The starting design is a nanobody set against a LuxR family two-component transcriptional regulator from Chitinophagaceae, where it lies across two helical stretches and the loops that follow them.

Target sequence: MKIILADDHNVLRKGLIMILEKAFPSAEIEEVSEGTDLIKKVMKQKWDIIISDISMPGLSGIDAIKQIKDISPHIPILVLSTHAPEQYALRAIRAGASGYLTKESAPEELLTAINTLLRGKKYITPEVAEILAEAYGDDFEKAPHEQLSDREFQVLQLIIKGKTISEISEALSLSVNTISTYKARILSKMHVHNNAELIKYAIDNNLM

Starting nanobody: EVQLVESGGGLVQAGGSLRLSCVASGITISNRSMAWYRQPPGNERDWVATIYRGTILYADSVKGRFTVSRDNAKNTLYLQMNSLEPEDTATYYCWDGRTNIWGQGTLVTVSS

This is the structural model for those sequences.
């Protein structure tokens, strides 16, 4: 059994590997800390499970999921995130993820999630199931922020945290011009004119 | 249904060259993740090279000697193998990542 764990948080990654080694002593476990390296590993060999942080340097975690599913759609992907499920679980599942865990709950839930994925099932907690059900049952019209592309949403999240265009450029490894282009698209799709209006929207819609 | 058929294997002297072909049916190979693997006698299947969109990655053992290409018009993936060594002796397999389907393989034997 081959498992790859992609997370840029060194202490958590090592702790999760110890849990996996105890539960699956014959498993080959590899680790990466960047989304680009994850893609290269998926291109080079077959994996039974991919465990990936949604927030890694360079390639966005959502875009990484989409590329992995384009390369090898049958490999189950378990997403780890510091974000509450309301913020990213729907986007991750729509991108092709097979399960979603918070990093806080991962040490307790990891083995259950993996065993579920090895059986060919998605790992859906009751909390995530409620989010999925609400998305299908009650949404007559998408909120403006739900119409953003995954990269646009990532940039929005950094703007509402108070990051400058230069800081976002550095954090995502994209040019300042590219970040400015994304910001212009965000303002247009959100029907606002500046960062202050974006922050007000974020407060009013529980995005902070 | 999806089929991958490899051809072009055979016996070759060390230092020689071969070109392997993988003809695909039931899929269109353009922009897909496709790979070459090889299985030396009595050993496990080893990764050789992968092509995905505009990116090609090679195993260190074949880098500089082997070249992957694809001809979208013929729906065919190629592996050009130069400077062959006896250690390159293996059954070579074509793999499609999207369907997870393997070809039947083509045997390459490199004599010293």
């Amino acid at each position: 059994m081959k498992i790859i764990l992609a997370d840029d948080h060194n202490v958590l990654r090592k702790g999760l590997i110890m849990i996996l080694e105890k539960a699956f002593p014959s498993a080959e476990i590899e680790e990466v800390s960047e989304g680009t390296d994850l893609i290269k590993k998926v291109m080079k060999q077959k994996w039974d499970i991919i465990i990936s942080d949604i927030s890694m340097p360079g390639l966005s975690g959502i875009d990484a999921i989409k590329q992995i599913k384009d390369i090898s759609p049958h490999i189950p992907i378990l997403v780890l995130s510091t974000h509450a499920p309301e913020q990213y679980a729907l986007r991750a599942i729509r991108a092709g993820a097979s399960g979603y865990l918070t990093k806080e709950s991962a040490p307790e839930e990891l083995l259950t999630a993996i065993n579920t994925l090895l059986r060919g099932k998605k790992y859906i907690t009751p909390e995530v199931a409620e989010i999925l059900a609400e998305a299908y049952g009650d949404d007559f019209e998408k909120a403006p922020h739900e119409q953003l592309s995954d990269r646009e949403f990532q940039v929005l999240q950094l703007i509402i945290k108070g990051k400058t265009i230069s800081e976002i450029s550095e954090a995502l490894s994209l040019s300042v011009n590219t970040i400015s282009t994304y910001k212009a698209r965000i303002l247009s799709k959100m029907h606002v004119h500046n960062n202050a209006e974006l922050i007000k929207y974020a407060i009013d819609n529980n995005l902070m | 249904e999806v089929q991958l058929v490899e051809s072009g294997g055979g016996l070759v002297q060390a230092g020689g060259s071969l070109r392997l072909s993988c003809v695909a049916s039931g899929i269109t190979i353009s922009n897909r993740s496709m790979a070459w693997y090889r299985q030396p006698p009595g050993n496990e299947r080893d990764w050789v090279a992968t092509i995905y969109r505009g990116t090609i990655l090679y195993a260190d053992s074949v880098k500089g000697r082997f070249t992957v290409s694809r001809d979208n018009a013929k729906n065919t993936l190629y592996l050009q193998m130069n400077s062959l060594e006896p250690e390159d002796t293996a059954t070579y397999y074509c793999w499609d990542g999207r369907t997870n389907i393997w070809g039947q393989g083509t045997l390459v034997t490199v004599s010293s």

Every structure and binding outcome described here is computed rather than measured. Residues are numbered sequentially along each chain, not by an antibody scheme.

CDR2 supplies much of the initial interface. Its T50, Y52, T55 and L57 gather around target M43, while Y52 and R53 make polar contacts with target D70. Nearby, S33 of CDR1 touches target I71, and framework W47 rests against target K44. From CDR3, R98 reaches target P73 and H74, and N100 hydrogen-bonds to target K46. Each variant is made from the running best, initially this design, and compared with it.

The first mutation, L57F, replaces a CDR2 leucine that lies against target K40, M43 and K44. Predicted binding is greatly reduced, and the variant has no reliable modelled pose. Phenylalanine is also hydrophobic, so the likely difficulty is shape: a broad, rigid ring may not fit where the leucine does.

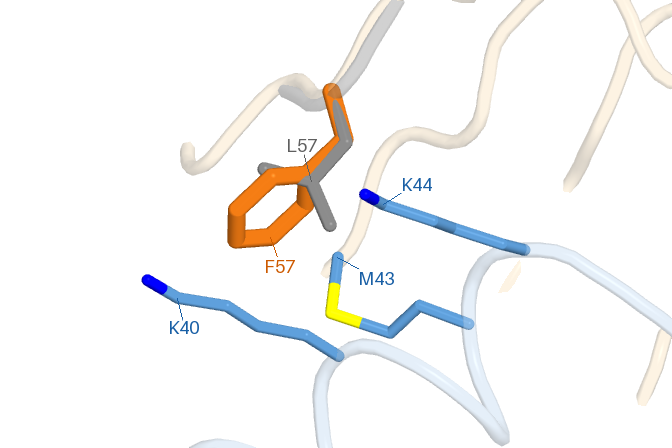
L57F is overlaid on the earlier pose beside target K40, M43 and K44, with the old side chain gray, the new one orange and target residues blue. Dashes in these pictures mark polar contacts in a single prediction; a bond that most other predictions lack is treated as absent in the text.

Y52K changes the CDR2 tyrosine that contacts target M43, D70 and I71 and hydrogen-bonds to D70. The result is a large predicted loss, with the nanobody's placement left uncertain. Lysine could in principle pair with the aspartate, but its flexible chain is probably a poor substitute for a ring against methionine and isoleucine.

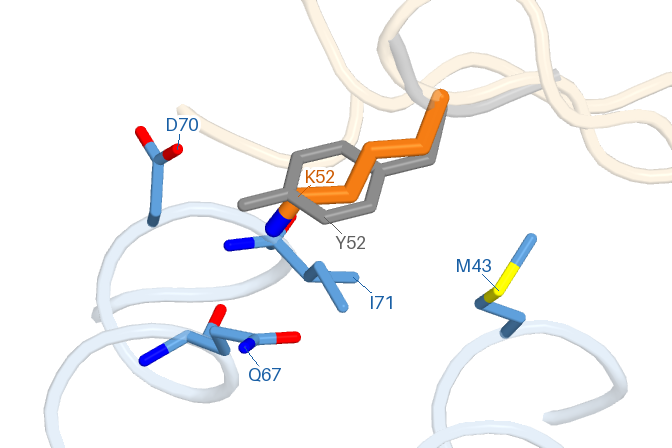
Y52K is overlaid on the earlier pose with target M43, Q67, D70 and I71.

In CDR2, T50 touches target M43 and hydrogen-bonds to its backbone. The mutation T50I is predicted to be strongly deleterious, and no dependable complex emerges. Isoleucine keeps threonine's branching but has an ethyl group in place of the hydroxyl, so the missing hydrogen bond and the added bulk may both contribute.

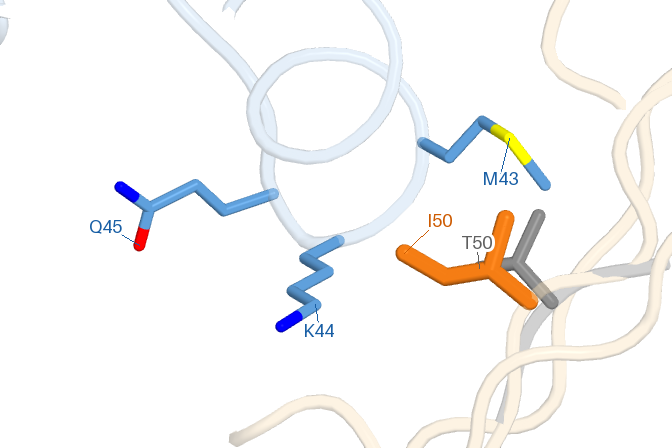
T50I is superimposed on the earlier pose near target M43, K44 and Q45.

T50L puts leucine in place of the same threonine and its bond to the target M43 backbone. This variant underperforms badly in silico and also lacks a well-defined pose. Moving the branch point does not help, which suggests that a larger, purely nonpolar side chain is unsuitable here in either shape.

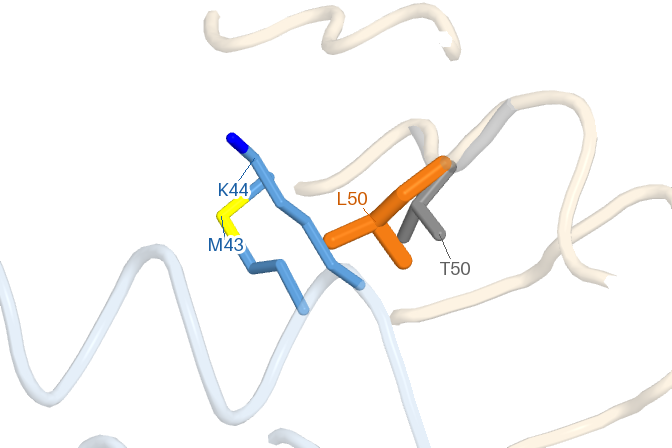
T50L is superimposed on the earlier pose near target M43 and K44.

L57I exchanges the leucine resting on target K40, M43 and K44 for its isomer. Predicted binding is reduced, and the pose is too uncertain for new contacts to be assigned. Because size and hydrophobicity hardly change, the position appears sensitive to where the side chain branches.

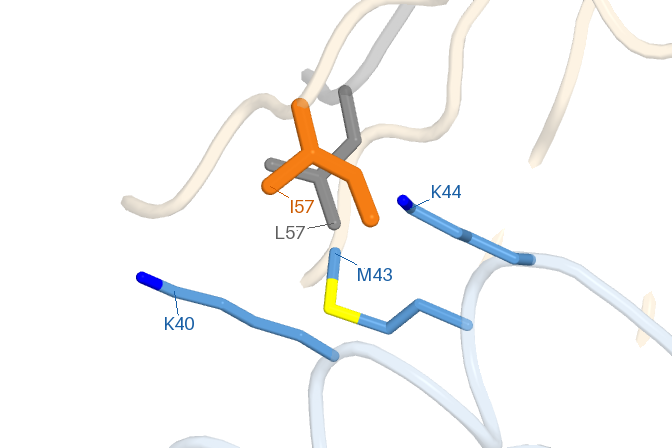
L57I is shown with target K40, M43 and K44.

Y52W substitutes tryptophan for the tyrosine that spans target M43 and I71 and bonds to D70. The predicted gain is large. Tryptophan keeps a hydrogen bond to D70 and the contacts with M43 and I71, and it extends to target Q67; elsewhere, binder W102 comes against target K46. The indole probably suits this spot because it offers a wider nonpolar face while still carrying a donor for the carboxylate. This variant becomes the running best.

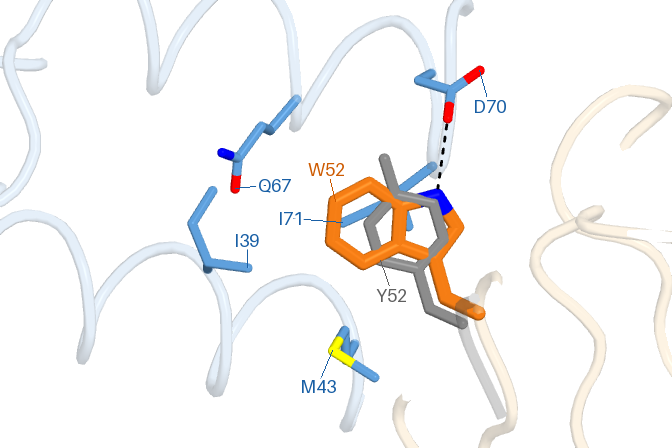
Y52W is shown among target I39, M43, Q67, D70 and I71.

S33N alters the small CDR1 residue that touches target I71. The modelled interface deteriorates sharply. Asparagine still meets I71, and it also touches target M43 and bonds to its backbone. Binder Y37 gains a bond to the target K44 backbone, and binder W95 meets target K44 and Q45. However, binder T50 loses its bond to M43, L57 leaves K44, and N100 loses its bond to target K46. One reading is that asparagine competes with T50 for the same backbone, and that the new contacts do not repay the disturbance.

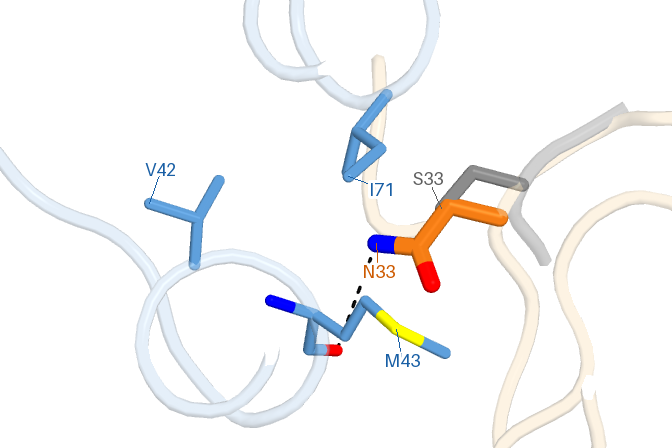
S33N appears beside target V42, M43 and I71.

In the running best, R98 of CDR3 forms a salt bridge with target D70, lies against P73 and makes a backbone hydrogen bond to H74. R98K is predicted to be neutral and is not carried forward. Lysine preserves the P73 and H74 contacts but not the salt bridge. That bridge seems to add little, perhaps because binder R53 already pairs with D70.

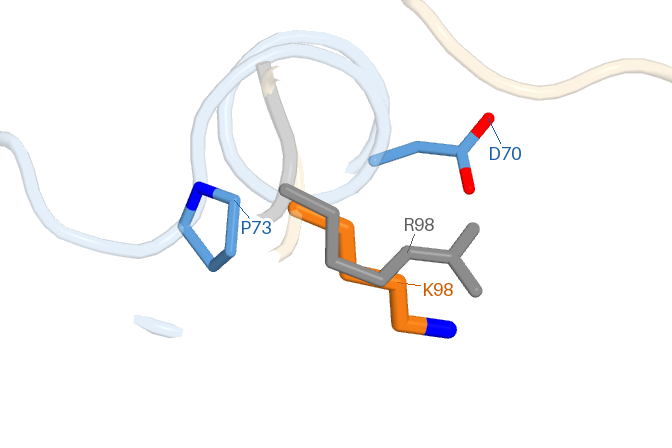
R98K appears beside target D70 and P73.

R53N replaces that CDR2 arginine, the salt-bridge partner of target D70, with a short, uncharged amide. Predicted binding falls steeply, and the nanobody cannot be placed with confidence. The charge and reach of R53 probably matter much more than the bridge made from position 98.

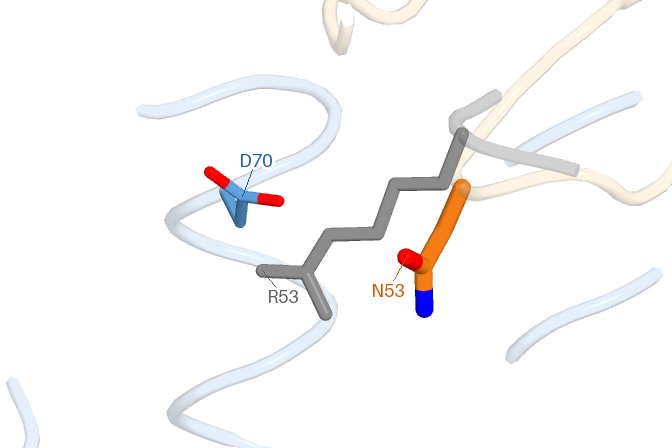
R53N is overlaid on the earlier pose next to target D70.

L57N brings a polar group to the position where leucine meets target K40, M43 and K44. It is predicted to be highly deleterious, leaving no trustworthy pose. Asparagine branches at the same carbon as leucine, so outline alone appears insufficient. The methionine and the hydrocarbon stems of the lysines likely call for a nonpolar partner.

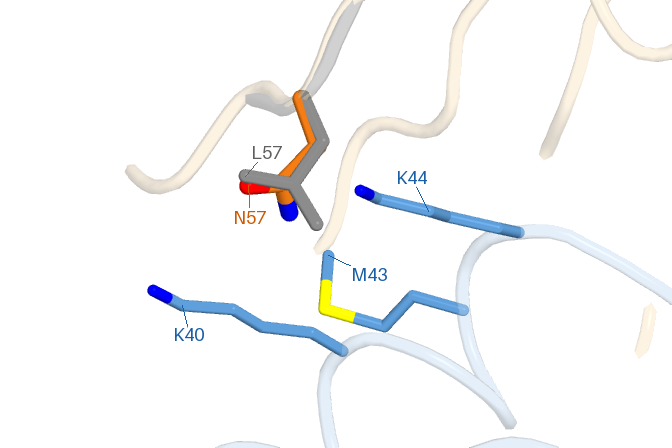
L57N is overlaid on the earlier pose with target K40, M43 and K44.

G97H adds a side chain to a CDR3 glycine that only grazes target I71, S72 and P73. Predicted binding is improved. Histidine settles against I71 and hydrogen-bonds to the backbone of target V42 and Q45. Binder Y37 gains a bond to the target K44 backbone, binder W95 meets Q45, and binder N100 trades its hydrogen bond with target K46 for a packing contact. The contact of binder L57 with K44 and the bridge from binder R98 to target D70 disappear. The imidazole plausibly fills unused space while satisfying backbone groups at its edge. G97H joins Y52W in the running best.

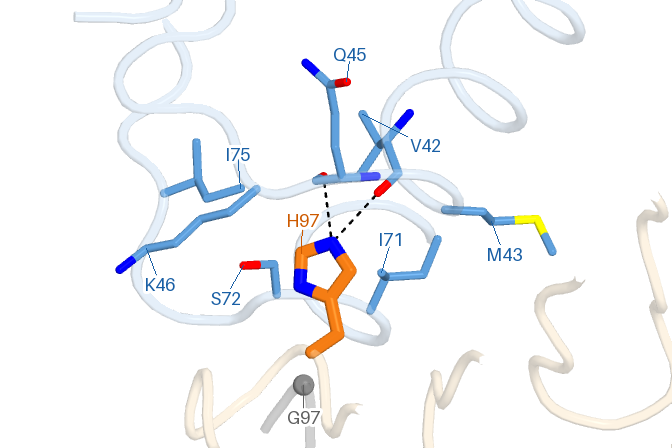
G97H is shown among target V42, M43, Q45, K46, I71, S72 and I75.

T50S removes a methyl group from the threonine that touches target M43 and bonds to its backbone. The variant outperforms the running best in silico and takes its place. Serine makes the same contacts, so these do not explain the gain. Possibly the smaller residue positions its hydroxyl with less crowding, which would agree with the losses predicted for isoleucine and leucine.

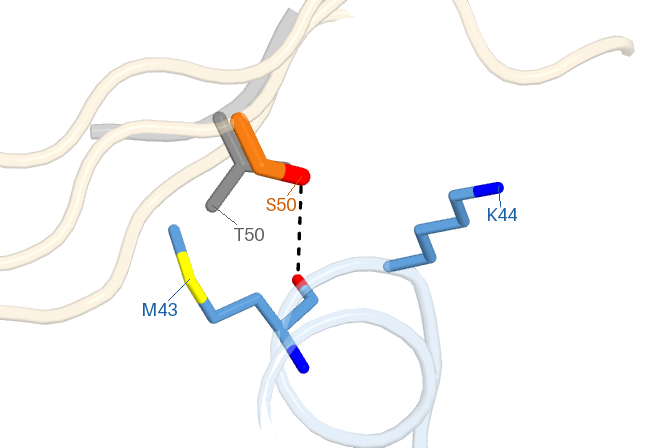
T50S is shown with target M43 and K44.

S50N exchanges the new serine, with its bond to the target M43 backbone, for an amide. A large predicted loss follows. Asparagine still touches M43 and bonds to its backbone, while binder H97 gains contact with target K46 and loses it with S72. These modest shifts hardly account for the outcome, though they fit a tight site where a larger polar group displaces its neighbors.

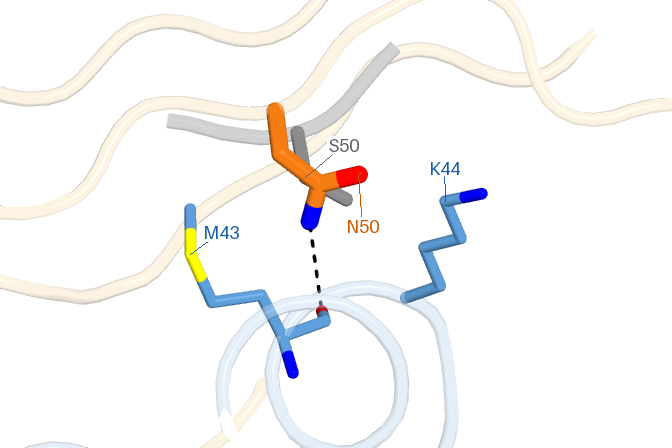
S50N is shown with target M43 and K44.

At the base of CDR3, W95 now lies against target Q45 and K46. With W95L, the modelled interface deteriorates. Leucine retains only K46, and although binder L57 regains target K44, binder H97 loses its bonds to the backbone of target V42 and Q45 and its contact with S72. The tryptophan may therefore serve partly to hold the histidine in position.

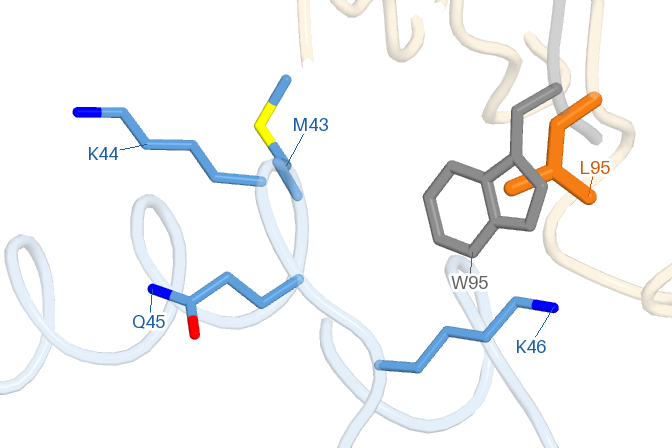
W95L appears with target M43, K44, Q45 and K46.

T55L makes a CDR2 residue touching target M43 larger and more hydrophobic. Predicted binding is essentially unchanged, and the running best keeps its threonine. Leucine touches the same methionine and finds no further partner, suggesting a tolerant position where extra nonpolar surface has little to cover.

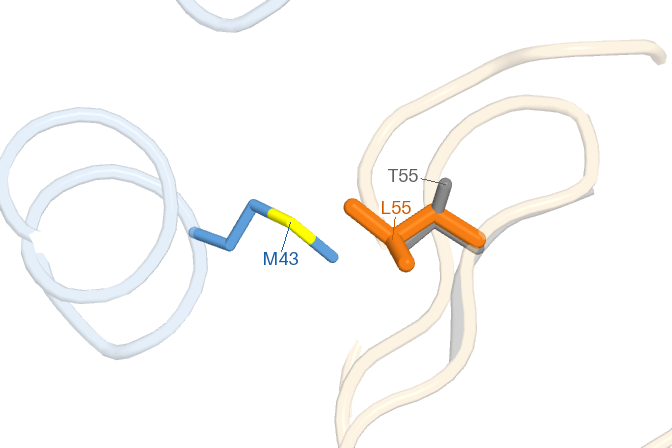
T55L appears next to target M43.

R53Y puts an aromatic ring in place of the arginine paired with target D70. The variant underperforms by a wide margin in silico. Tyrosine makes only glancing contact with D70, and binder H97 loses its bond to the target V42 backbone. Together with R53N, this suggests that a neutral hydrogen-bond donor, short or long, does not replace the ion pair.

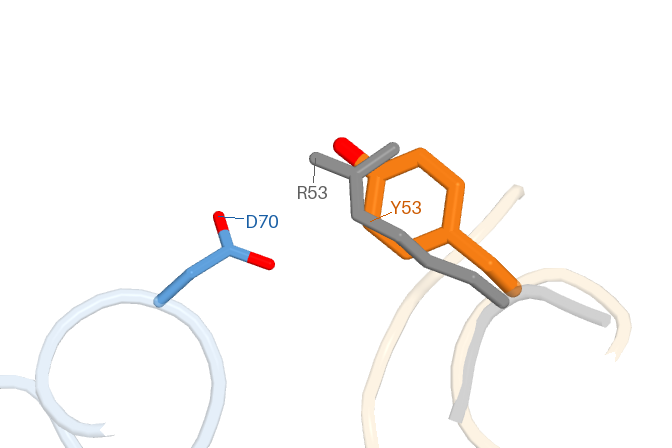
R53Y appears next to target D70.

W52L changes the tryptophan that by now contacts target I39, M43, Q67, D70 and I71 and hydrogen-bonds to D70. The mutation is predicted to be severely deleterious, with no convincing pose. Leucine offers less surface and no side-chain donor. Since lysine also fares poorly here, the position seems to favor the combination of ring and donor that tyrosine and tryptophan share.

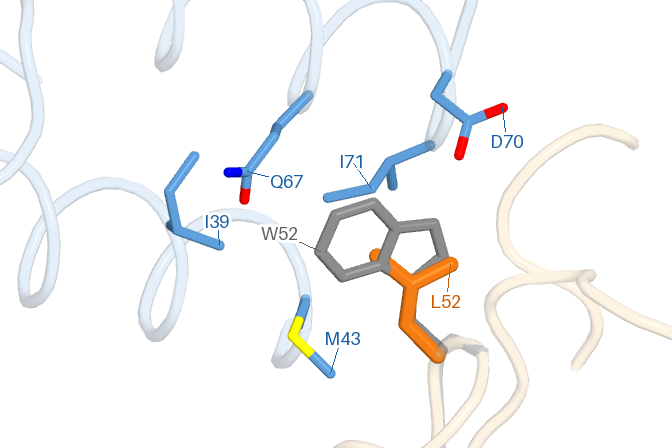
W52L is shown among target I39, M43, Q67, D70 and I71.

S50P introduces proline where serine touches target M43 and bonds to its backbone. Predicted binding is much reduced, and the arrangement of the complex is unresolved. Proline cannot donate that hydrogen bond, and its ring may also distort the strand leading into the CDR2 loop.

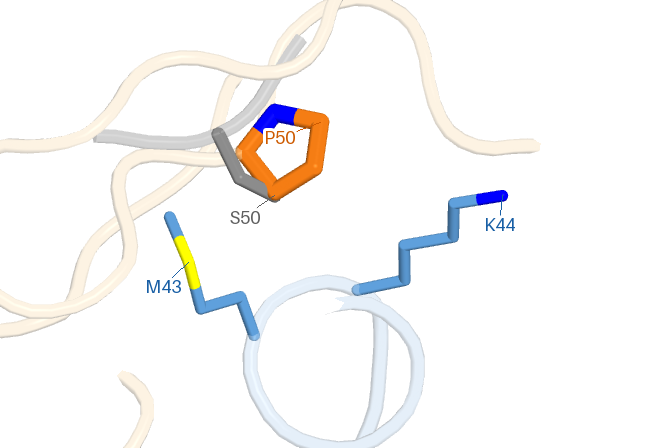
S50P is superimposed on the earlier pose near target M43 and K44.

The best design overall carries T50S, Y52W and G97H. It far outperforms the starting nanobody in silico, and its interface is modelled with confidence.

Final nanobody: EVQLVESGGGLVQAGGSLRLSCVASGITISNRSMAWYRQPPGNERDWVASIWRGTILYADSVKGRFTVSRDNAKNTLYLQMNSLEPEDTATYYCWDHRTNIWGQGTLVTVSS

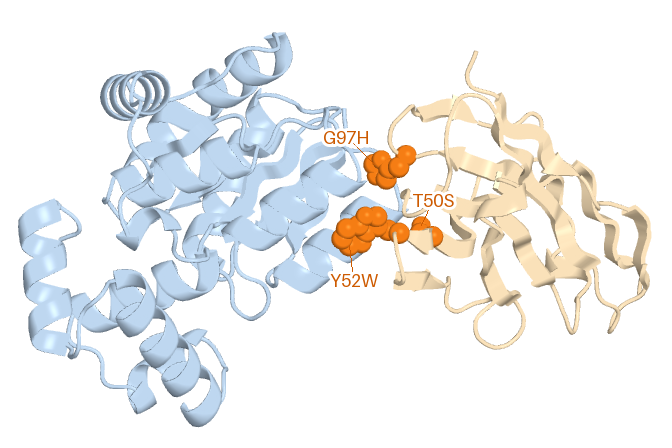
The whole final complex is shown with the target pale blue, the binder pale orange and the side chains that differ from the start as orange spheres.

Against this target, the predictions favor a binder that covers the nonpolar patch around M43 and I71, pairs with D70 and hydrogen-bonds to the target backbone from V42 to Q45. In CDR2, position 52 does best with tryptophan, which both covers the patch and bonds to D70, and position 53 with the positively charged arginine. Position 50 prefers a small hydroxyl residue, serine ahead of threonine, and position 57 prefers leucine against target K40 and M43. In CDR3, histidine at 97 reaches the target backbone, apparently supported by tryptophan at 95. Binder positions 55 and 98 look more permissive, accepting leucine and lysine respectively.

The predictions disfavor larger residues or proline at 50, loss of the aromatic donor at 52, uncharged residues at 53, changes of shape or polarity at 57, and shrinking 95 to leucine. They also favor keeping serine at 33, where asparagine makes new contacts at the expense of established ones.